Shaping a nanobody against a Flexivirga DUF1232 protein

How can a binder cover a greasy patch while satisfying the charges around it? That is the problem posed by this site on a DUF1232 domain-containing protein from Flexivirga, whose helices mix nonpolar side chains with acids and arginine. The structures and binding effects described here are all inferred by computation, not observed in experiments.

Target sequence: MGDAIEGIGLARLLASASFRRSREVAAQLAGDAAGLRQLLADVERKVFAVGSLTSSPRGVHVDIAGAMVEAHLEELTEPGLTAERRAVLTSDPRPRVVIAALHYLVTERDVVPDWLPTGHLDDLLVLQWASDVARGDLPLV

Starting nanobody (VHH): QVQLQESGGGLVQPGGSLRLSCAASGSLESGTYFGWYRQPPGKQREWVATILSNGRIYYADSVKGRFAISRDNAKNTVYLQMNDLKPEDTAVYYCNALYGLAESWGQGTQVTVSS

Backbone model:
């Protein structure tokens, strides 16, 4: 056990106060088209400011999560969306977990310099987990 | 439900090349992402490459520099060009797509690199 990064457990990250806060925010954002647009804009700014975030293979999960939220937003803003369909979309836990992971990315570690070797690994691990859950490759809990 | 069908697998000698194709029944422009996974004999399925709707491309470290993913929207087809093939590349290769949150998989195509 020589690497501190290898010692970080995903279960610990998901149980953290920081991620629980992000899940709470995601529940509020799930039906908030303007809030989701702002979140996606914040993600874009983070990717621009931290160029190394998408230069590694794990960076694919930032783009996958962003695309999943864009798809959710497109459904929320469909012309003719019924109140019943909106309620179904808003209560769906799968988009919520992805929204939470993106909120965690843009909120935590904003002050961590991008020249540090351990940069944003925990953010990328959470995003990988969230995308796997949303696709049905892992259970929701 | 978008259906995916792979083709182009086969037997090849080490150092050789193959191009896999994945035909989609729906428009690629509606897709969230497309990718390739592989399942080596006796091992779990592993990620190989992904191409996103915005054109960004990612590769697993084991194939970077040797494999190239691409797409042809007019033909609704995603490709995996595999060069400098090695025996450890032997696997069933699966095409994968996500449309919204709806995931689709192909049936798989066998690639065998004989040593």
């Amino acid at each position: 056990m020589g690497d501190a990064i290898e010692g970080i457990g995903l279960a610990r990250l998901l149980a953290s106060a920081s991620f629980r806060r992000s899940r709470e925010v995601a529940a509020q954002l799930a039906g908030d088209a303007a809030g989701l647009r702002q979140l996606l804009a914040d993600v874009e700014r983070k990717v621009f400011a931290v160029g190394s975030l998408t230069s590694s293979p794990r960076g694919v999960h930032v783009d996958i999560a962003g695309a999943m939220v864009e798809a959710h937003l497109e459904e929320l803003t469909e012309p003719g969306l019924t109140a019943e369909r909106r309620a179904v979309l808003t209560s769906d836990p799968r988009p919520r977990v992805v929204i939470a992971a993106l909120h965690y990315l843009v909120t935590e570690r904003d002050v961590v310099p991008d020249w540090l070797p351990t940069g944003h690994l925990d953010d990328l691990l959470v995003l990988q987990w969230a995308s796997d859950v949303a696709r049905g490759d892992l259970p929701l809990v | 439900q978008v259906q995916l069908q792979e083709s182009g697998g086969g037997l090849v000698q080490p150092g050789g090349s193959l191009r896999l194709s994945c035909a989609a029944s729906g428009s690629l422009e509606s897709g969230t992402y497309f990718g390739w996974y592989r399942q080596p004999p006796g091992k779990q399925r592993e990620w190989v490459a992904t191409i996103l709707s915005n054109g960004r491309i990612y590769y697993a470290d084991s194939v970077k520099g040797r494999f190239a993913i691409s797409r042809d929207n007019a033909k609704n087809t995603v490709y995996l060009q595999m060069n400098d093939l090695k025996p450890e590349d032997t696997a069933v290769y699966y095409c994968n797509a996500l449309y919204g949150l709806a995931e689709s998989w192909g049936q798989g195509t066998q690639v065998t690199v004989s040593s």

Numbering is sequential along each chain and follows no antibody scheme. Each trial mutates the current lead, the best binder so far.

1. Problem: Could you say whether Y58->H, in CDR2, is favourable for binding? Solution: Yes, it is predicted to be favourable, and it is kept. Tyrosine touches target P57, G59, V60 and D63, hydrogen bonding to D63 and the G59 backbone. Histidine retains only the V60 contact and the D63 bond, and binder W47 loses target P57. The smaller ring may fit more comfortably, but the contacts alone do not explain the gain.

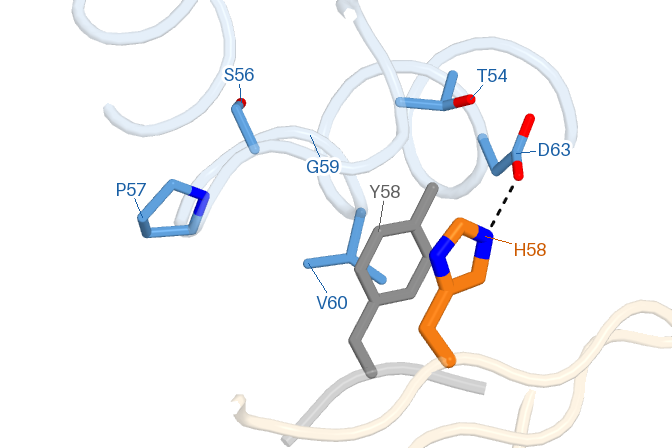
Y58->H near target P57, G59, V60 and D63, with the old side chain gray, the new one orange and target residues blue. Each close-up shows one of several predicted models, with close polar atoms joined by dashes; the text counts only contacts that most of the models share.

2. Problem: True or false: with E103->D, in CDR3, the design binds less well than the current lead. Solution: True, far less well by prediction, so glutamate stays. Glutamate forms a salt bridge with target R135, despite the like charge of target D137 nearby. The variant cannot be placed reliably. Aspartate is one carbon shorter and may lack the reach this particular lead needs.

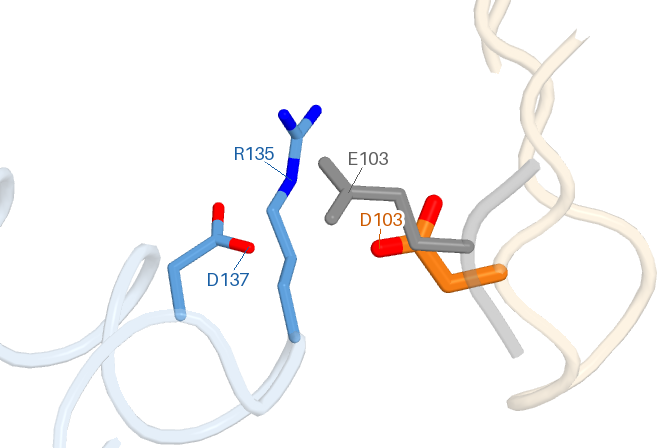
E103->D beside target R135 and D137.

3. Problem: How should E103->T rank against the current lead? Solution: Below it in predicted binding, and it is dropped. Threonine still touches target R135 but cannot form the salt bridge. Binder Y33 also loses its hydrogen bond to that arginine, and binder L101 loses target R94. Pairing with the arginine seems to matter more than relieving repulsion from target D137.

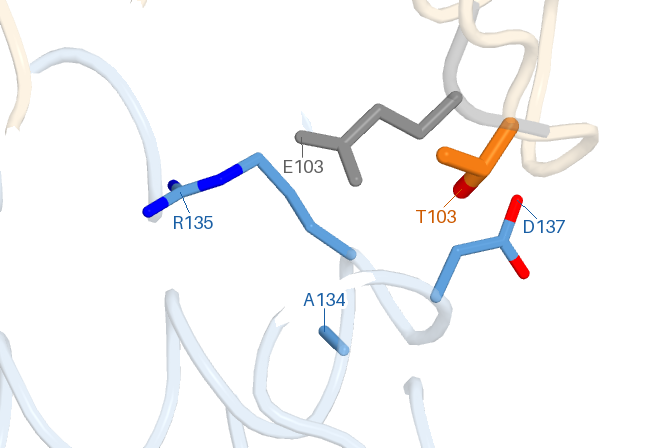
E103->T beside target A134, R135 and D137.

4. Problem: In your view, is L101->Y, in CDR3, a gain or a loss for binding? Solution: Seemingly neither; the prediction is a wash, and leucine stays. Both side chains lie against target M68, R94 and A134. Tyrosine also reaches target P95, with no apparent benefit.

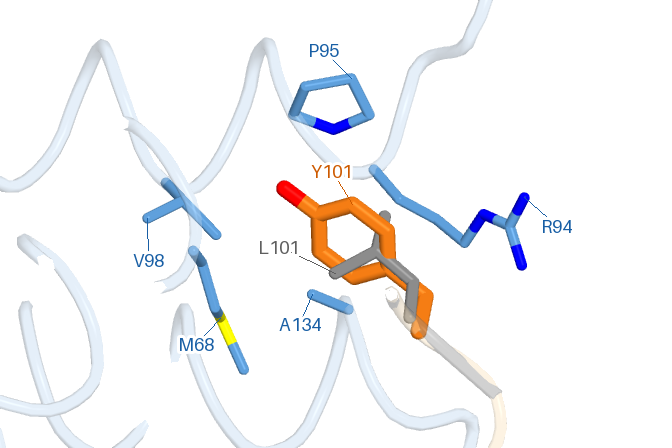
L101->Y among target M68, R94, P95 and A134.

5. Problem: Would you expect T32->L, in CDR1, to help the binder engage the target? Solution: Yes, it is expected to help, and it joins the lead. Threonine touches only target A67, while leucine spans A67 and A71, plausibly a better cover for these nonpolar alanines. The binder also shifts: its Y33 gains target A67, and its H58 hydrogen bonds to the backbone of target T54. Binder Y33 and L98 stop resting on target R135, and binder L101 leaves target M68, so the gain may reflect the whole rearrangement.

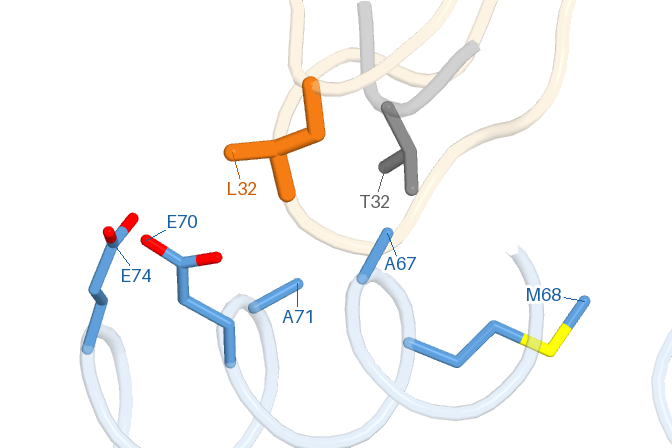
T32->L near target A67, E70 and A71.

6. Problem: Could you check whether L52->Y, in CDR2, gives the target a stronger partner than the current lead? Solution: No, a far weaker one is predicted, and it is discarded. Leucine rests against target D63, whereas the variant has no dependable modelled position. One possibility is that tyrosine's polar hydroxyl is hard to accommodate near target V60 and I64.

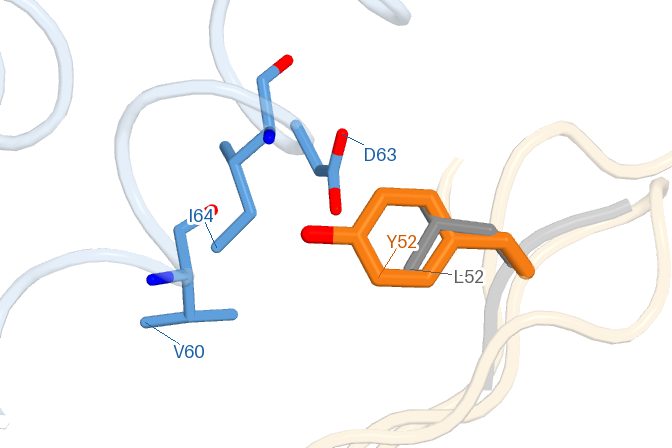
L52->Y laid onto the earlier design's pose, near target V60, D63 and I64.

7. Problem: Is L98->F, in CDR3, a favourable change for binding? Solution: No, it is computed to be strongly unfavourable, and leucine remains. Leucine sits against target A67 and M68. With phenylalanine, no convincing arrangement emerges, so it is only a guess that the rigid ring is too bulky for this space.

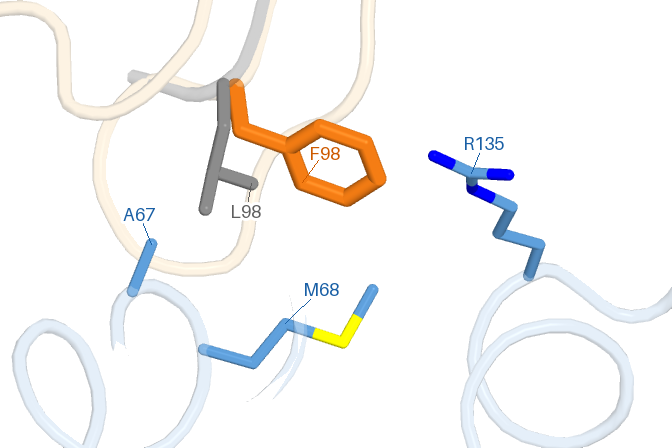
L98->F laid onto the earlier design's pose, near target A67, M68 and R135.

8. Problem: True or false: with L52->D, the design no longer binds as well as the current lead. Solution: True; predicted binding is far poorer, and the lead is unchanged. Again the binder's placement is uncertain. The mutation swaps a nonpolar contact with target D63 for a negative charge, which that acid probably repels.

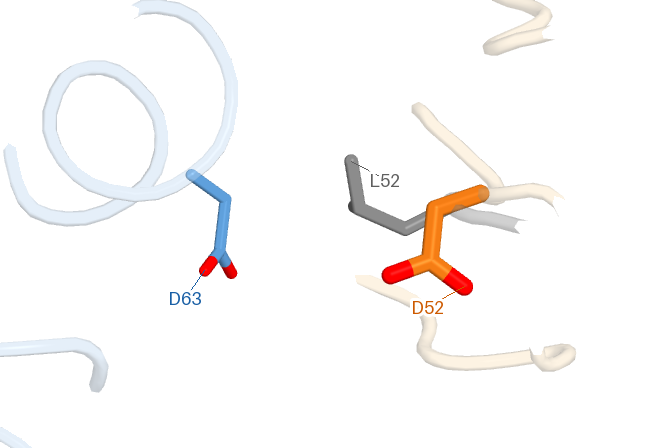
L52->D laid onto the earlier design's pose, beside target D63.

9. Problem: Where should L52->F rank against the current lead? Solution: Above it in predicted binding, and it is carried forward. Leucine touches only target D63, while phenylalanine covers V60, D63 and I64, although binder T50 loses target V60. The ring appears to suit this nonpolar patch. Tyrosine differs only by its hydroxyl, which points to that group as the trouble in trial 6.

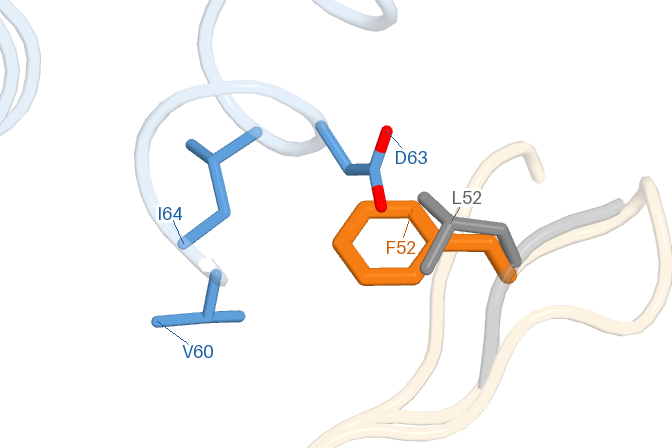
L52->F beside target V60, D63 and I64.

10. Problem: Would you call Y33->E, in CDR1, a gain or a loss for binding? Solution: Seemingly a large loss, as modelled, so tyrosine stays. Glutamate forms a salt bridge with target R135 but gives up the ring's contacts with target I64 and A67. Binder Y37 loses its hydrogen bond to target R135, and binder R45 its salt bridge to target D137. A new hydrogen bond from binder N54 to target D63 and the new charge pair apparently cannot repay these losses.

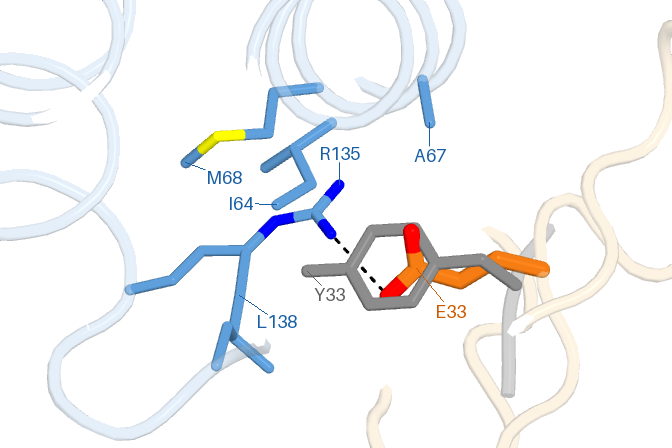
Y33->E near target I64, A67 and R135.

11. Problem: Would you expect L98->M to help engagement? Solution: No, it is expected to hinder it, and it is not kept. Leucine meets target A67 and M68, but methionine only grazes M68. Binder L101 trades target H72 and E75 for M68, and binder R45 loses its salt bridge to target D137. Branched leucine may fill this spot better than a flexible chain or a ring.

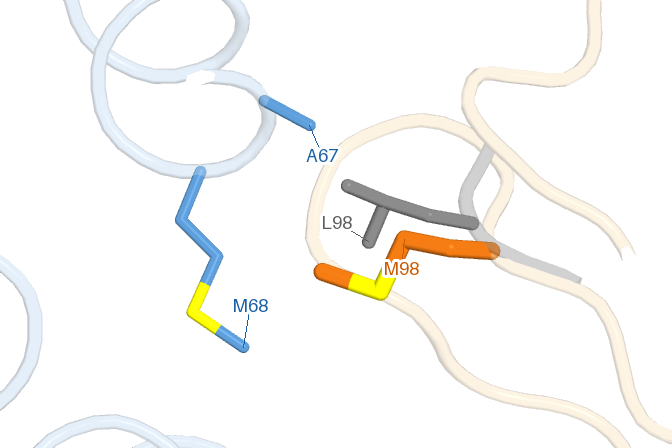
L98->M beside target A67 and M68.

12. Problem: Does E103->D, made on the current lead, give the target a stronger partner? Solution: Yes, a stronger one is predicted, and it is adopted. Both acids touch target R135 and form a salt bridge with it, so the contacts do not explain the gain. Since trial 2, the lead has acquired T32->L + L52->F and shifted, which may let the shorter acid reach comfortably.

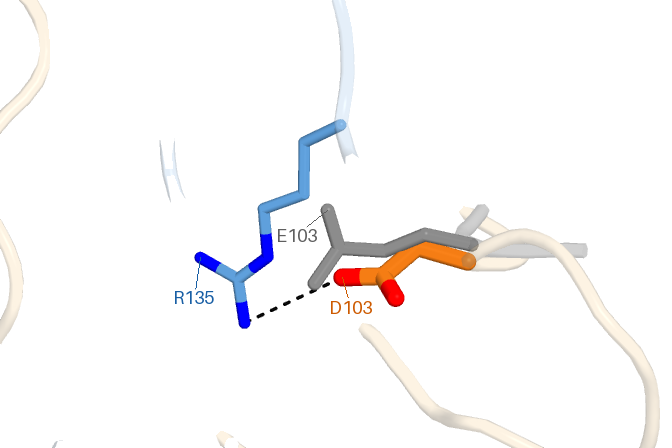
E103->D beside target R135.

13. Problem: Could you say whether L101->Y is favourable on the current lead? Solution: No, it is predicted to be very unfavourable, and it is dropped. Leucine now lies against target A71 and E75, whereas tyrosine merely brushes target D92. The mutation is neutral in trial 4, but this position has since changed neighbours, and the new setting seems less tolerant of a ring.

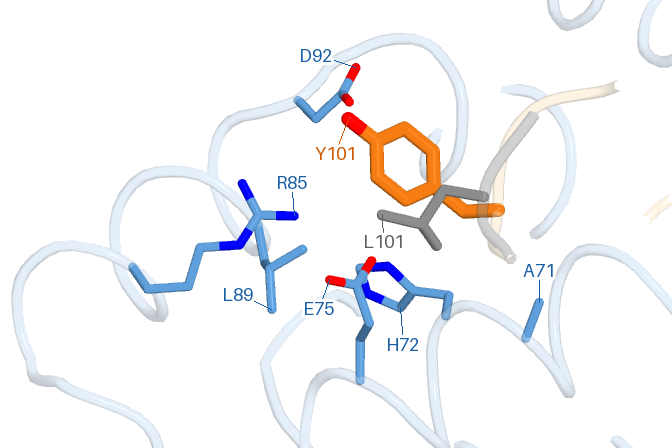
L101->Y near target A71, E75 and D92.

14. Problem: True or false: with Y33->F, the design binds less well than the current lead. Solution: True, according to the prediction, so tyrosine remains. Phenylalanine keeps the contacts with target I64 and A67 and touches R135, but has no hydroxyl to hydrogen bond with it. Binder N96 gains a bond to that arginine, apparently an inadequate substitute. Together with trial 10, this suggests that both ring and hydroxyl matter.

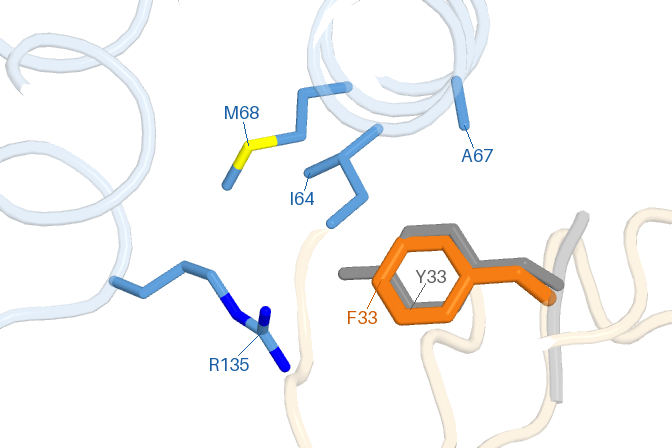
Y33->F near target I64, A67 and R135.

15. Problem: How should G31->L, in CDR1, rank against the current lead? Solution: Far below it in predicted binding, and glycine stays. Neither residue makes lasting contact with the target, but other contacts change. Binder S30, for example, gains a hydrogen bond to target E74, while binder Y33, Y37 and L101 lose target A67, R135 and A71, respectively. The effect looks indirect: glycine may permit a loop shape that leucine disturbs.

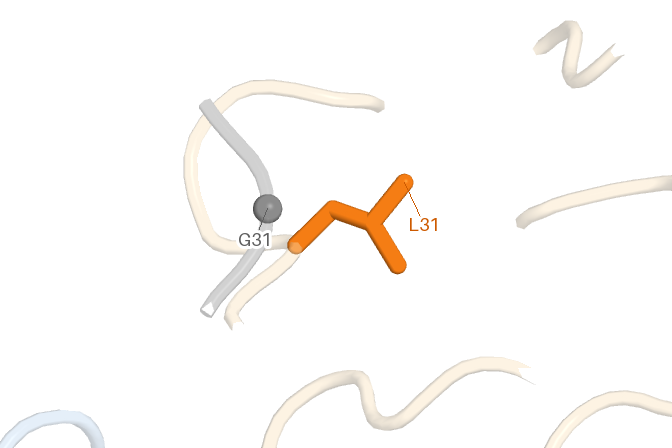
G31->L, with no target residue close enough to be drawn.

16. Problem: In your view, is G100->K, in CDR3, a gain or a loss for binding? Solution: Seemingly a loss, as computed, and it is not kept. Glycine only skims target A71, while lysine forms a salt bridge with target E78. The contacts do not explain the loss. An exposed charge pair often yields little, and the loop may need glycine's flexibility.

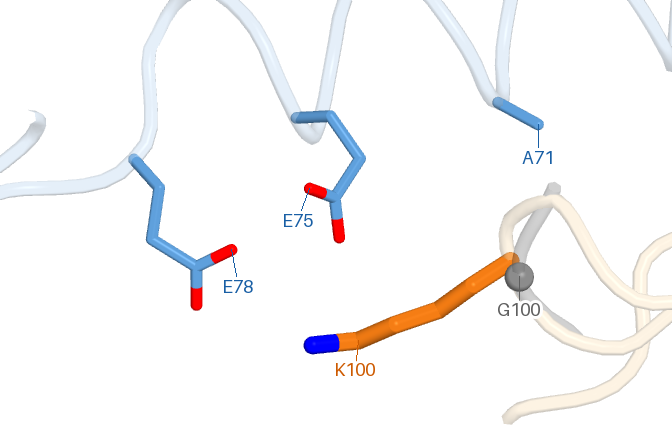
G100->K near target A71, E75 and E78.

The best design overall carries T32->L + L52->F + Y58->H + E103->D. It is predicted to bind far better than the start, and its interface is modelled with confidence.

Final sequence: QVQLQESGGGLVQPGGSLRLSCAASGSLESGLYFGWYRQPPGKQREWVATIFSNGRIHYADSVKGRFAISRDNAKNTVYLQMNDLKPEDTAVYYCNALYGLADSWGQGTQVTVSS

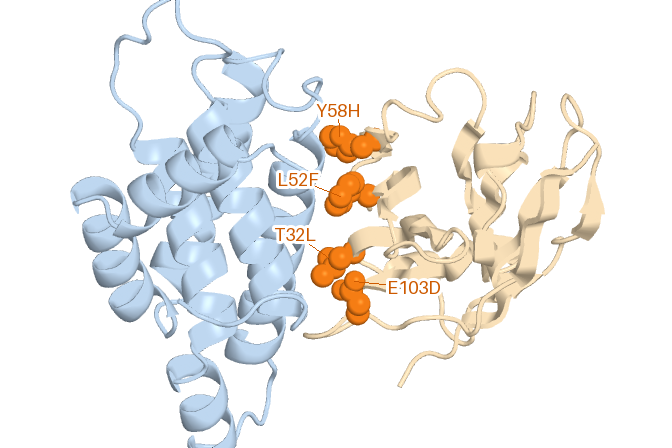
The whole final complex, with the target pale blue, the binder pale orange and the side chains that differ from the start as orange spheres.

What does this target want from a binder? The predictions favour well-fitted nonpolar cover on its helical surface: binder F52 over target V60 and I64, binder L32 over target A67 and A71, binder L98 against target A67 and M68, and binder L101 against target A71 and E75. At binder position 33 they favour tyrosine, with its ring on target I64 and A67 and a hydrogen bond to target R135.

Around this core, they favour polar partners. Target R135 pairs with an acid at binder position 103, aspartate in the final setting, and target T54 and D63 hydrogen bond with binder H58. Binder Y37 also bonds to target R135, binder R45 pairs with target D137, and binder R56 with target E44 and D63, though no trial mutates these three.

On the binder, the predictions disfavour tyrosine or aspartate at 52, phenylalanine or methionine at 98, losing the charge at 103, tyrosine at 101 in the shifted pose, and the larger residues tried at glycines 31 and 100. They also argue against trading established nonpolar contacts for a new salt bridge.